Fitting a nanobody to the acidic helix of a chemotaxis protein

The surface covered by this nanobody is one face of a helix, together with a neighbouring loop and a short piece of strand. The helix is rich in acidic side chains, with alanines and a phenylalanine among them. It belongs to a chemotaxis protein from Erysipelotrichaceae, and the sequence here may be just one domain.

Target: MATITTNKTKQVVMRNRIDVDGVPCKFQEYTINSDDPAKFNKSEWEADEAAKQLYKENRVAIRTAEAEFEDEVFALSEAMEAEKRRS

Starting nanobody: QVQLVESGGGSVQAGGSLRLSCAASGSISDFYLVGWFRQAPGKEREGVAALSVIIGRAYYADSVKGRFTVSLDNAKNTVYLQMNSLKPEDTALYYCAAVERGSGSRLRDEHYAYWGQGTQVTVSA

Folding the sequences together gives this model.
Amino acid sequence: MATITTNKTKQVVMRNRIDVDGVPCKFQEYTINSDDPAKFNKSEWEADEAAKQLYKENRVAIRTAEAEFEDEVFALSEAMEAEKRRS
Amino acid sequence: QVQLVESGGGSVQAGGSLRLSCAASGSISDFYLVGWFRQAPGKEREGVAALSVIIGRAYYADSVKGRFTVSLDNAKNTVYLQMNSLKPEDTALYYCAAVERGSGSRLRDEHYAYWGQGTQVTVSA
Repeated sequence: MATITTNKTKQVVMRNRIDVDGVPCKFQEYTINSDDPAKFNKSEWEADEAAKQLYKENRVAIRTAEAEFEDEVFALSEAMEAEKRRS
Repeated sequence: QVQLVESGGGSVQAGGSLRLSCAASGSISDFYLVGWFRQAPGKEREGVAALSVIIGRAYYADSVKGRFTVSLDNAKNTVYLQMNSLKPEDTALYYCAAVERGSGSRLRDEHYAYWGQGTQVTVSA
């Protein structure tokens, strides 16, 4: 008698746009795959050519926002890791 | 190139405490994460603790949670690992590591770019 098993997976994409005084500056995108959540992928880009200077002028605040968002992604990746270990 | 230098290792009896220091040649505030890793002979290197230097959040392996504390002293450009209630299983070569931007698990060594040479911690029964 054959043993039947299944392996279900999902992908979560988390995106953020960081604005300075209402002007778009930096974008972040993270992708988490349920089969290996600990190795989430990231992509990031500036809004336009002027955004590089805008980032430089507001470096501390923007780096803080970037890090806070990545920490949210990390928290989700941990939750998905814990879920995987229980299954 | 950034250099990281660990210090503070040594021998201690079980139940004792040690504080490890990690000094950087460049500014530690330019890093995203600073982490502590350890490797016992014949074992794979494992993550122990990490600190996001940007937001001040600490991350710990389950085996050390409640016993170890990671902290940053910006004025001294140094990250510390306070190790309390030490056990023989904590015996290992301890490494400081850092990365300027990272993604993924805070305690996975593949996400860290700069490494120190290590400092030995020995905990006797």

None of these binders has been made or tested, so every structure and binding effect is a prediction. Residues are numbered sequentially along each chain, without an antibody numbering scheme. Each mutant is compared with the parent, meaning the best design up to that point.

1. S52N, in CDR2, is predicted to bind worse. The serine makes no steady contact with the target, and the asparagine mutant cannot be placed with confidence, so the contacts offer no explanation. The starting design remains the parent.

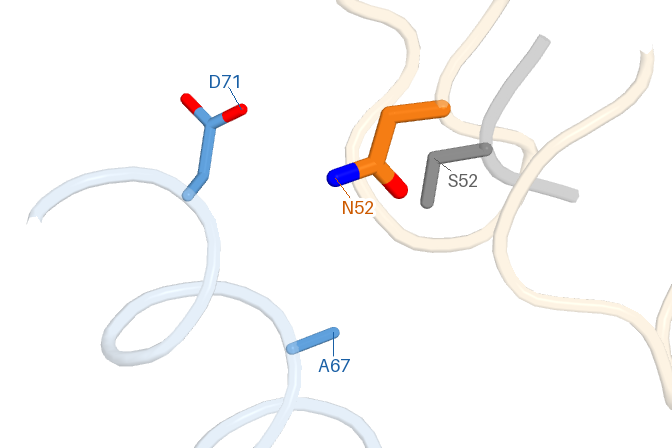
S52N beside target A67 and D71, with the old side chain in gray, the new one in orange and target residues in blue. In every panel, a dashed line is a polar contact in that particular model; only those that persist from model to model count as bonds in the text.

2. S103P, in CDR3, is predicted to impair binding. The serine only grazes target F40 and E70, and the mutant has no reliable pose. Proline restricts the backbone and lacks an amide hydrogen, either of which might trouble a loop lying against the target.

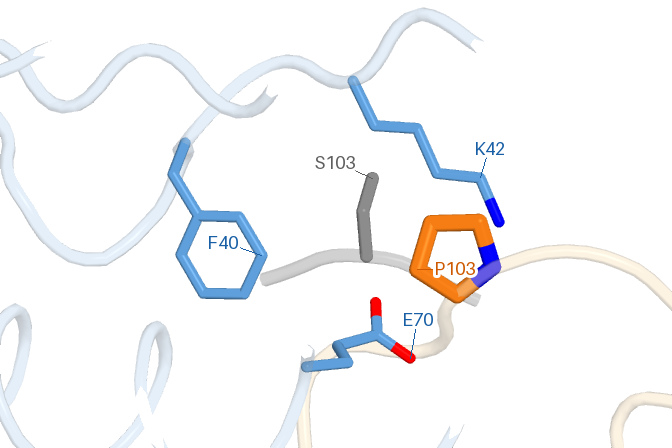
S103P laid onto the parent's pose, with target F40, K42 and E70.

3. With R57G, predicted binding is weaker. This CDR2 arginine rests against target D71 and forms a salt bridge with it. Glycine can do neither, and the mutant's position becomes uncertain, which suggests that a positive charge facing the acidic helix is worth keeping.

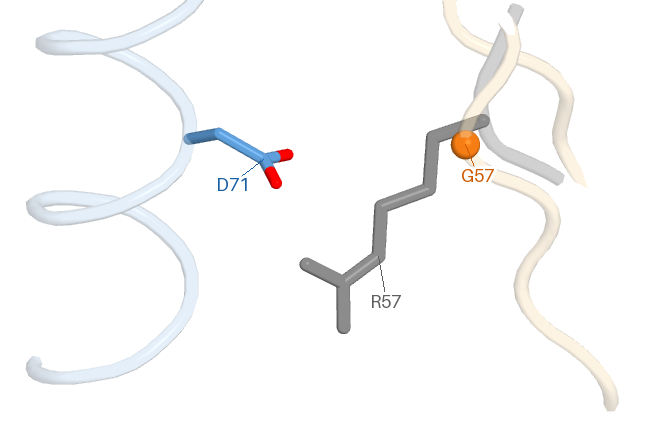
R57G and target D71.

4. Y59P/R106N is predicted to destabilize the complex. In the parent, binder Y59 hydrogen-bonds to target D71, binder R106 forms salt bridges with target E70 and D71, and both lean on target F74. No dependable pose emerges for the mutant. Losing the ring, losing the charge or adding a proline could each be responsible.

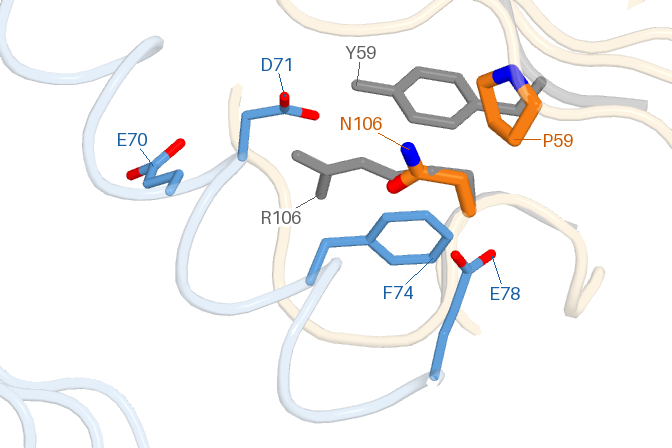
Y59P/R106N with target E70, D71, F74 and E78.

5. Y32L, in CDR1, is predicted to bind better, and this mutant becomes the parent. The tyrosine lies against target A67 and E70, with a hydrogen bond to E70. Leucine gives up that bond and packs against E70 and F74 instead.

The neighbours shift too. Binder L33 reaches target F74, binder R57 adds a salt bridge to target E68, and binder Y59 leaves target D71 and F74 for E78. Binder D30 loses its salt bridge to target R59. The smaller side chain seems to let the nanobody settle differently, with two leucines covering the phenylalanine.

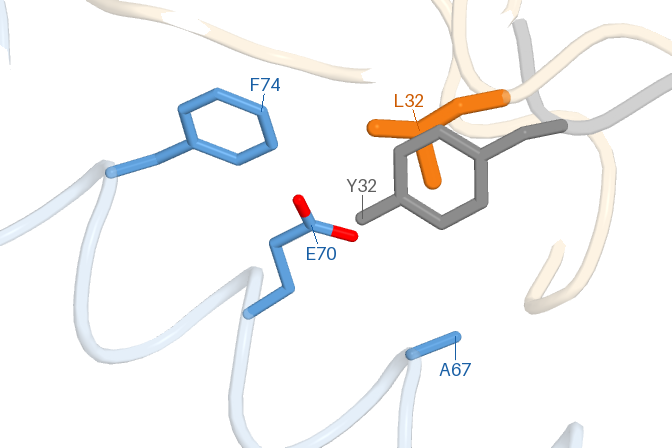
Y32L with target A67, E70 and F74.

6. L33A is predicted to bind far worse. The leucine packs against target F74, while the alanine mutant finds no convincing position. A methyl group is probably too short to cover the ring, although the leucine may also support the nanobody's own loops.

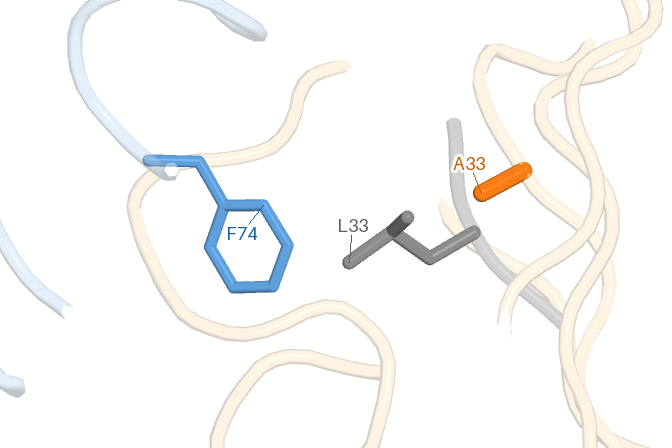
L33A and target F74.

7. G104M/H111F leaves predicted binding about the same, so the parent stays. The glycine only brushes target A38, K39, F40 and F74, and the histidine rests on target K39. In the mutant, methionine takes over K39 and phenylalanine reaches F74. Binder Y59 regains its hydrogen bond to target D71, but both it and binder R106 lose contacts with target E78. The gains and losses may simply cancel.

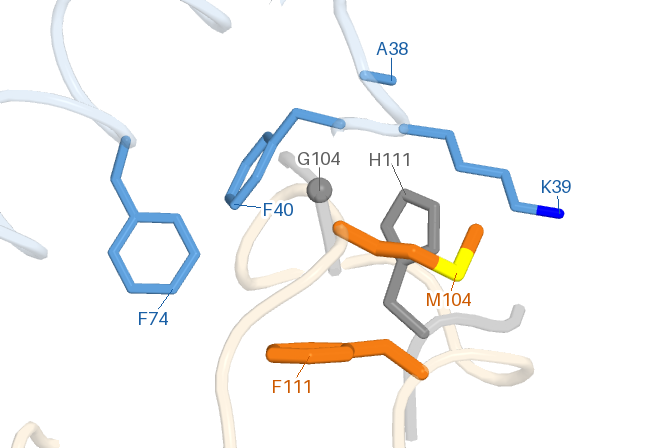
G104M/H111F with target A38, K39, F40 and F74.

8. G104L is predicted to impair binding. Leucine replaces the same lightly touching glycine, and no trustworthy pose results. Size alone is an unlikely cause, since methionine is tolerated here, at least alongside H111F. A branched side chain may be harder to fit between the target's loop and helix than a flexible, unbranched one.

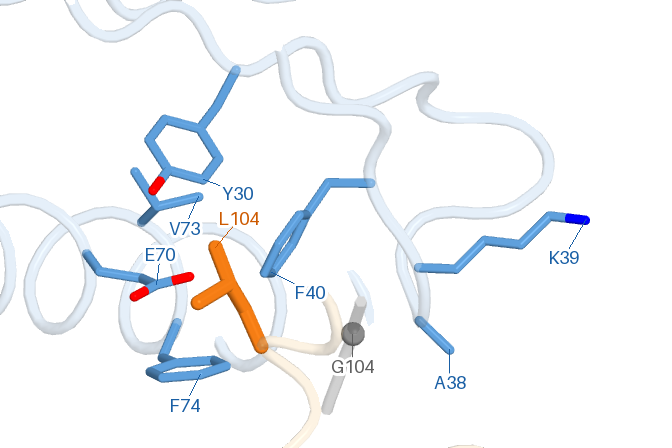
G104L laid onto the parent's pose, with target residues including A38, K39, F40 and F74.

9. For G102Y/S103M, predicted binding is much weaker. The parent's G102 sits lightly against target F40, K42, E70 and F74, and the backbone of its S103 hydrogen-bonds to that of target F40. The mutant cannot be positioned reliably. Two large side chains may crowd this close approach, but their separate effects are unknown.

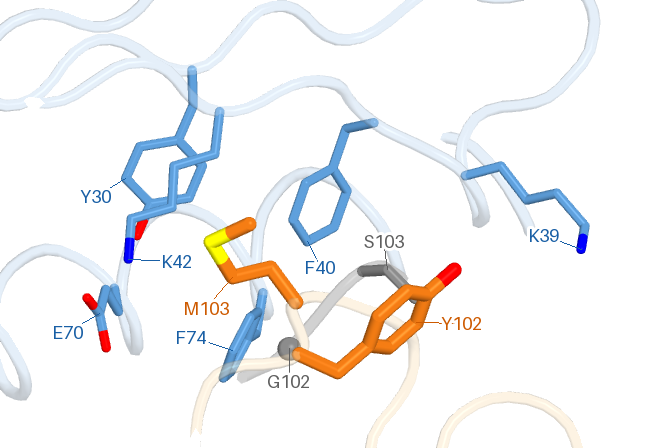
G102Y/S103M with target residues including F40, K42, E70 and F74.

10. R108N is predicted to destabilize the complex. The arginine lies against target A38 and forms a salt bridge with target E81, though it is also near the like-charged target R85. The asparagine mutant has no well-defined pose. A short, neutral side chain presumably loses more in packing and charge pairing than it saves in repulsion.

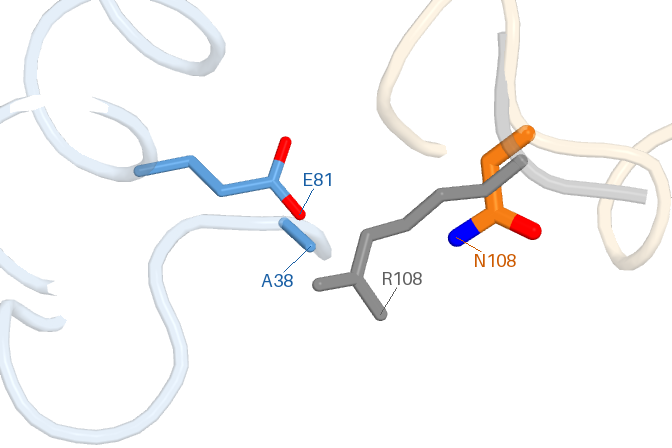
R108N with target A38 and E81.

11. R101D is predicted to improve binding, and it joins Y32L in the parent. The arginine forms a salt bridge with target E44 but sits close to the positive target K42. Aspartate pairs with K42 instead, at the price of being near the negative target E70. Each residue thus has one attraction and one repulsion, and the outcome suggests that matching K42 matters more. Even a largely acidic surface can call for an acid in one spot.

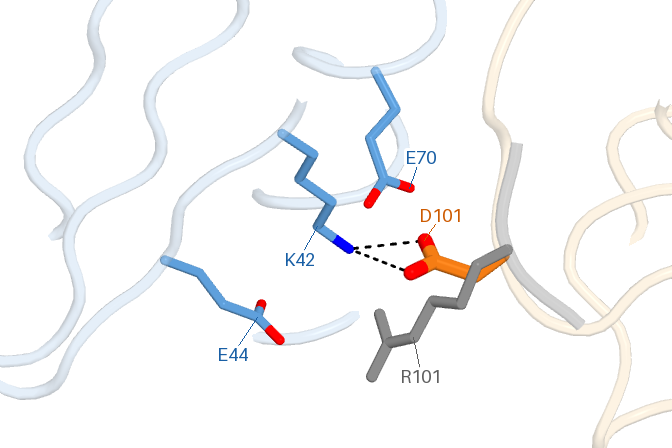
R101D with target K42, E44 and E70.

12. G102V makes no real difference to predicted binding and is not kept. Where glycine just brushes target F40 and F74, valine packs against both, plus target Y30 and E70. However, binder L32 loses touch with E70, and binder S105 loses a hydrogen bond to the backbone of target A38. Filling this space apparently disturbs as much as it adds.

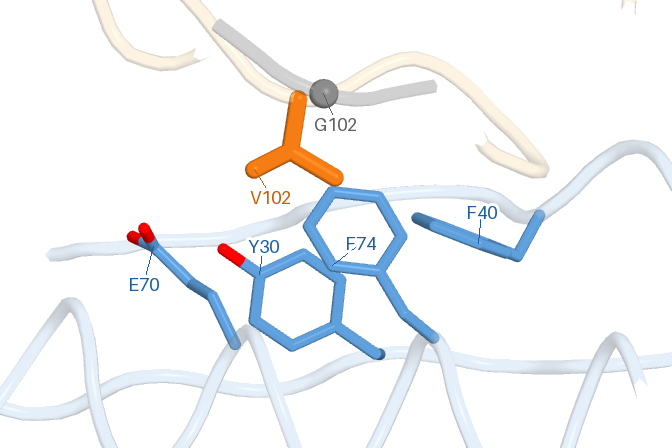
G102V with target Y30, F40, E70 and F74.

13. D101G is predicted to bind worse. Glycine makes no lasting contact, so the salt bridge to target K42 disappears along with the repulsion from target E70. Binder H111 picks up contact with target K39, evidently without making up the loss. This suggests that the aspartate contributes something itself, beyond having displaced an arginine.

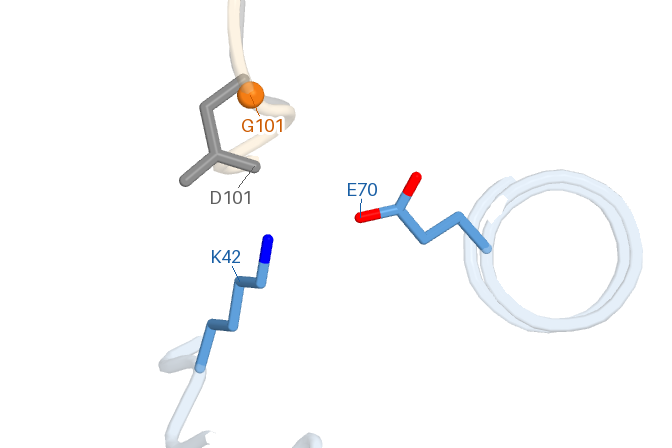
D101G with target K42 and E70.

14. I55F, in CDR2, is predicted to impair binding severely. Isoleucine fits against target A67, E68 and D71, whereas the phenylalanine mutant has no credible placement. Both are hydrophobic, so shape is the likelier problem: a rigid ring may be too bulky to lie against this part of the helix.

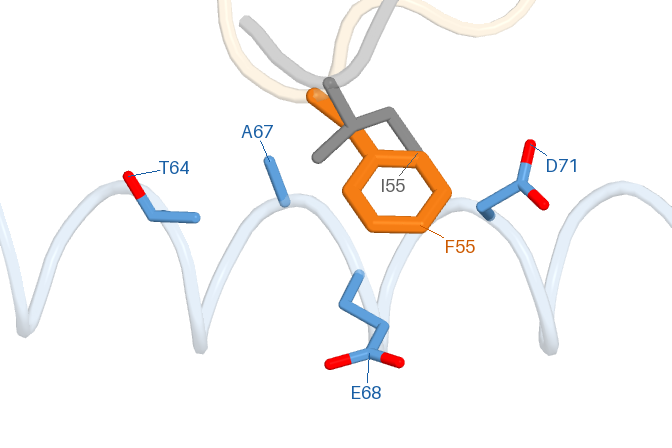
I55F with target T64, A67, E68 and D71.

15. With S52N/I55L, predicted binding is stronger, and both changes enter the parent. Leucine covers the same target residues as isoleucine, A67, E68 and D71. Asparagine comes just within reach of A67 and D71, where serine has no steady contact. These small differences do not explain the gain, and neither change can claim it alone. S52N by itself is unfavorable in the starting design, so its effect may depend on L55 or on the changes adopted since.

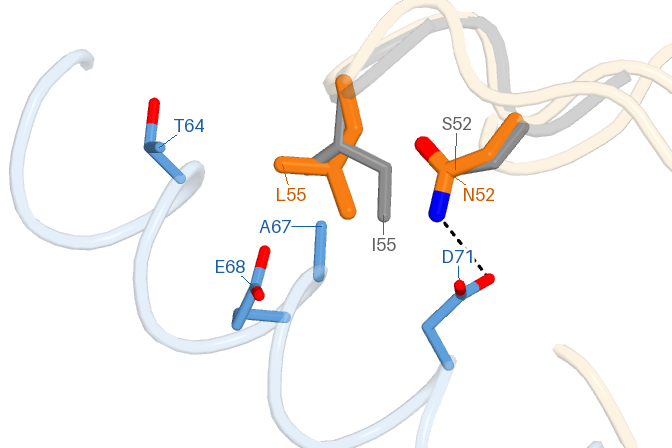
S52N/I55L with target T64, A67, E68 and D71.

16. I54E is predicted to bind far worse. The isoleucine packs against target R63 and A67, and with glutamate the pose becomes unreliable. An acid beside an arginine looks attractive on paper, but this spot probably needs a nonpolar group against the alanine and the arginine's hydrocarbon stem.

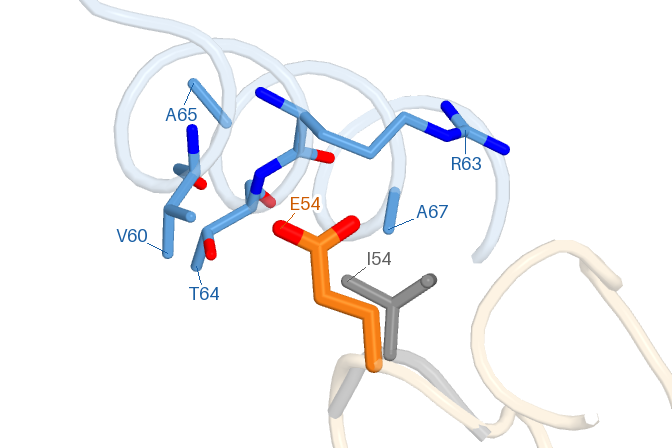
I54E laid onto the parent's pose, with target residues including R63, T64 and A67.

17. G102P is predicted to stabilize the complex and is carried forward. Proline turns the glycine's glancing touch on target F74 into real packing. Binder S105 gains contact with target E78, while binder R106 loses its salt bridge to target D71. Valine touches more residues from this position with no benefit, so proline's advantage may lie in its compact ring and in holding CDR3 in a suitable shape.

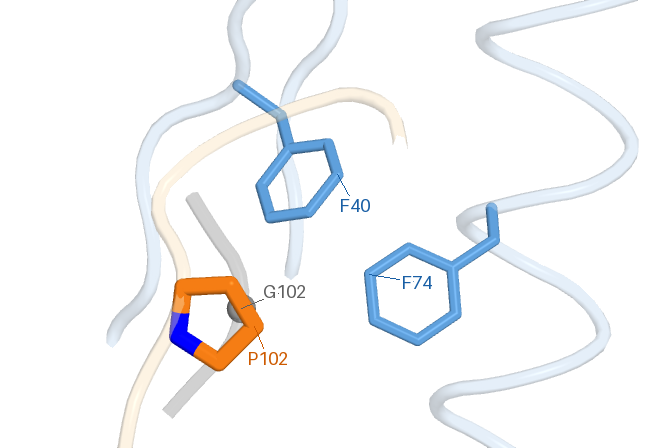
G102P with target F40 and F74.

18. G104P is predicted to destabilize the complex greatly. The glycine skims target A38, K39, F40 and F74, and the proline mutant cannot be confidently placed. The binder's backbone on either side hydrogen-bonds to the target's loop, and proline may forbid the shape this requires. Stiffening a loop evidently depends on choosing the position.

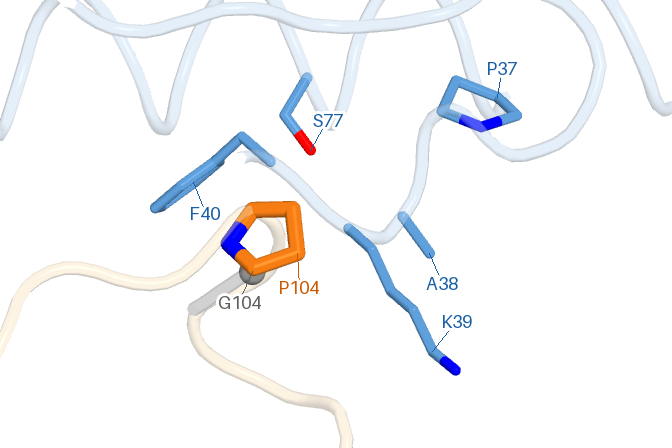
G104P laid onto the parent's pose, with target P37, A38, K39, F40 and S77.

19. P102K is predicted to bind much worse. Proline's packing against target F74 is gone, and lysine makes only a faint contact with target K42. Binder L32 loses target E70, binder L33 loses F74, and binder N52 loses a hydrogen bond it has in the parent to target D71. Binder Y59 and R106 regain bonds to D71, but these seem a poor trade for the hydrophobic packing. A long, charged side chain probably does not fit here.

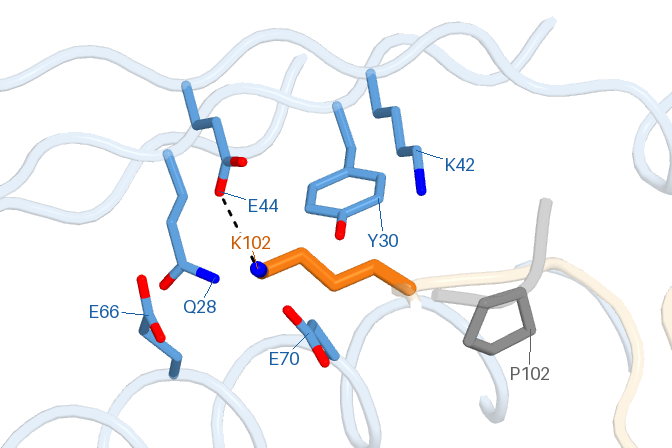
P102K with the parent laid onto the new pose, and target residues including Y30, K42, E44 and E70.

The best design overall is mutant 17, which carries Y32L/S52N/I55L/R101D/G102P. It is predicted to bind far better than the starting nanobody, and its interface is modelled with confidence.

Final nanobody: QVQLVESGGGSVQAGGSLRLSCAASGSISDFLLVGWFRQAPGKEREGVAALNVILGRAYYADSVKGRFTVSLDNAKNTVYLQMNSLKPEDTALYYCAAVEDPSGSRLRDEHYAYWGQGTQVTVSA

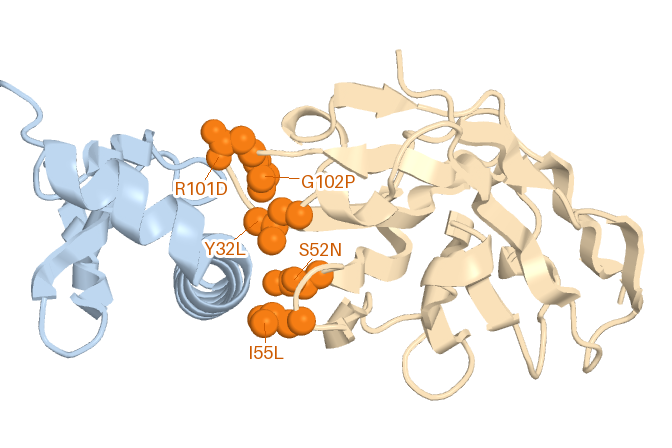
The final complex, with the target in pale blue, the binder in pale orange and the side chains that differ from the start as orange spheres.

The predictions favor a binder that surrounds target F74 with compact hydrophobic side chains: leucines at 32 and 33 and proline at 102, joined by R106. Along the helix, they favor aliphatic residues at binder positions 54 and 55 over target A67, with L55 accompanied by an N52 that hydrogen-bonds to target D71.

Around this core, the favored charges match their local partners. Binder R57 pairs with target E68 and D71, R106 with target E78, and R108 with target E81, while binder D101 meets target K42. Binder S103 and S105 make backbone hydrogen bonds to target F40 and A38, and nothing tried improves on the glycine between them.

The predictions argue against shortening binder L33, removing the charges at 57, 101 or 108, or placing an acid at 54 or an aromatic ring at 55. They also disfavor lysine at 102, bulky residues at 102 and 103 together, proline at 103 or 104, and leucine at 104.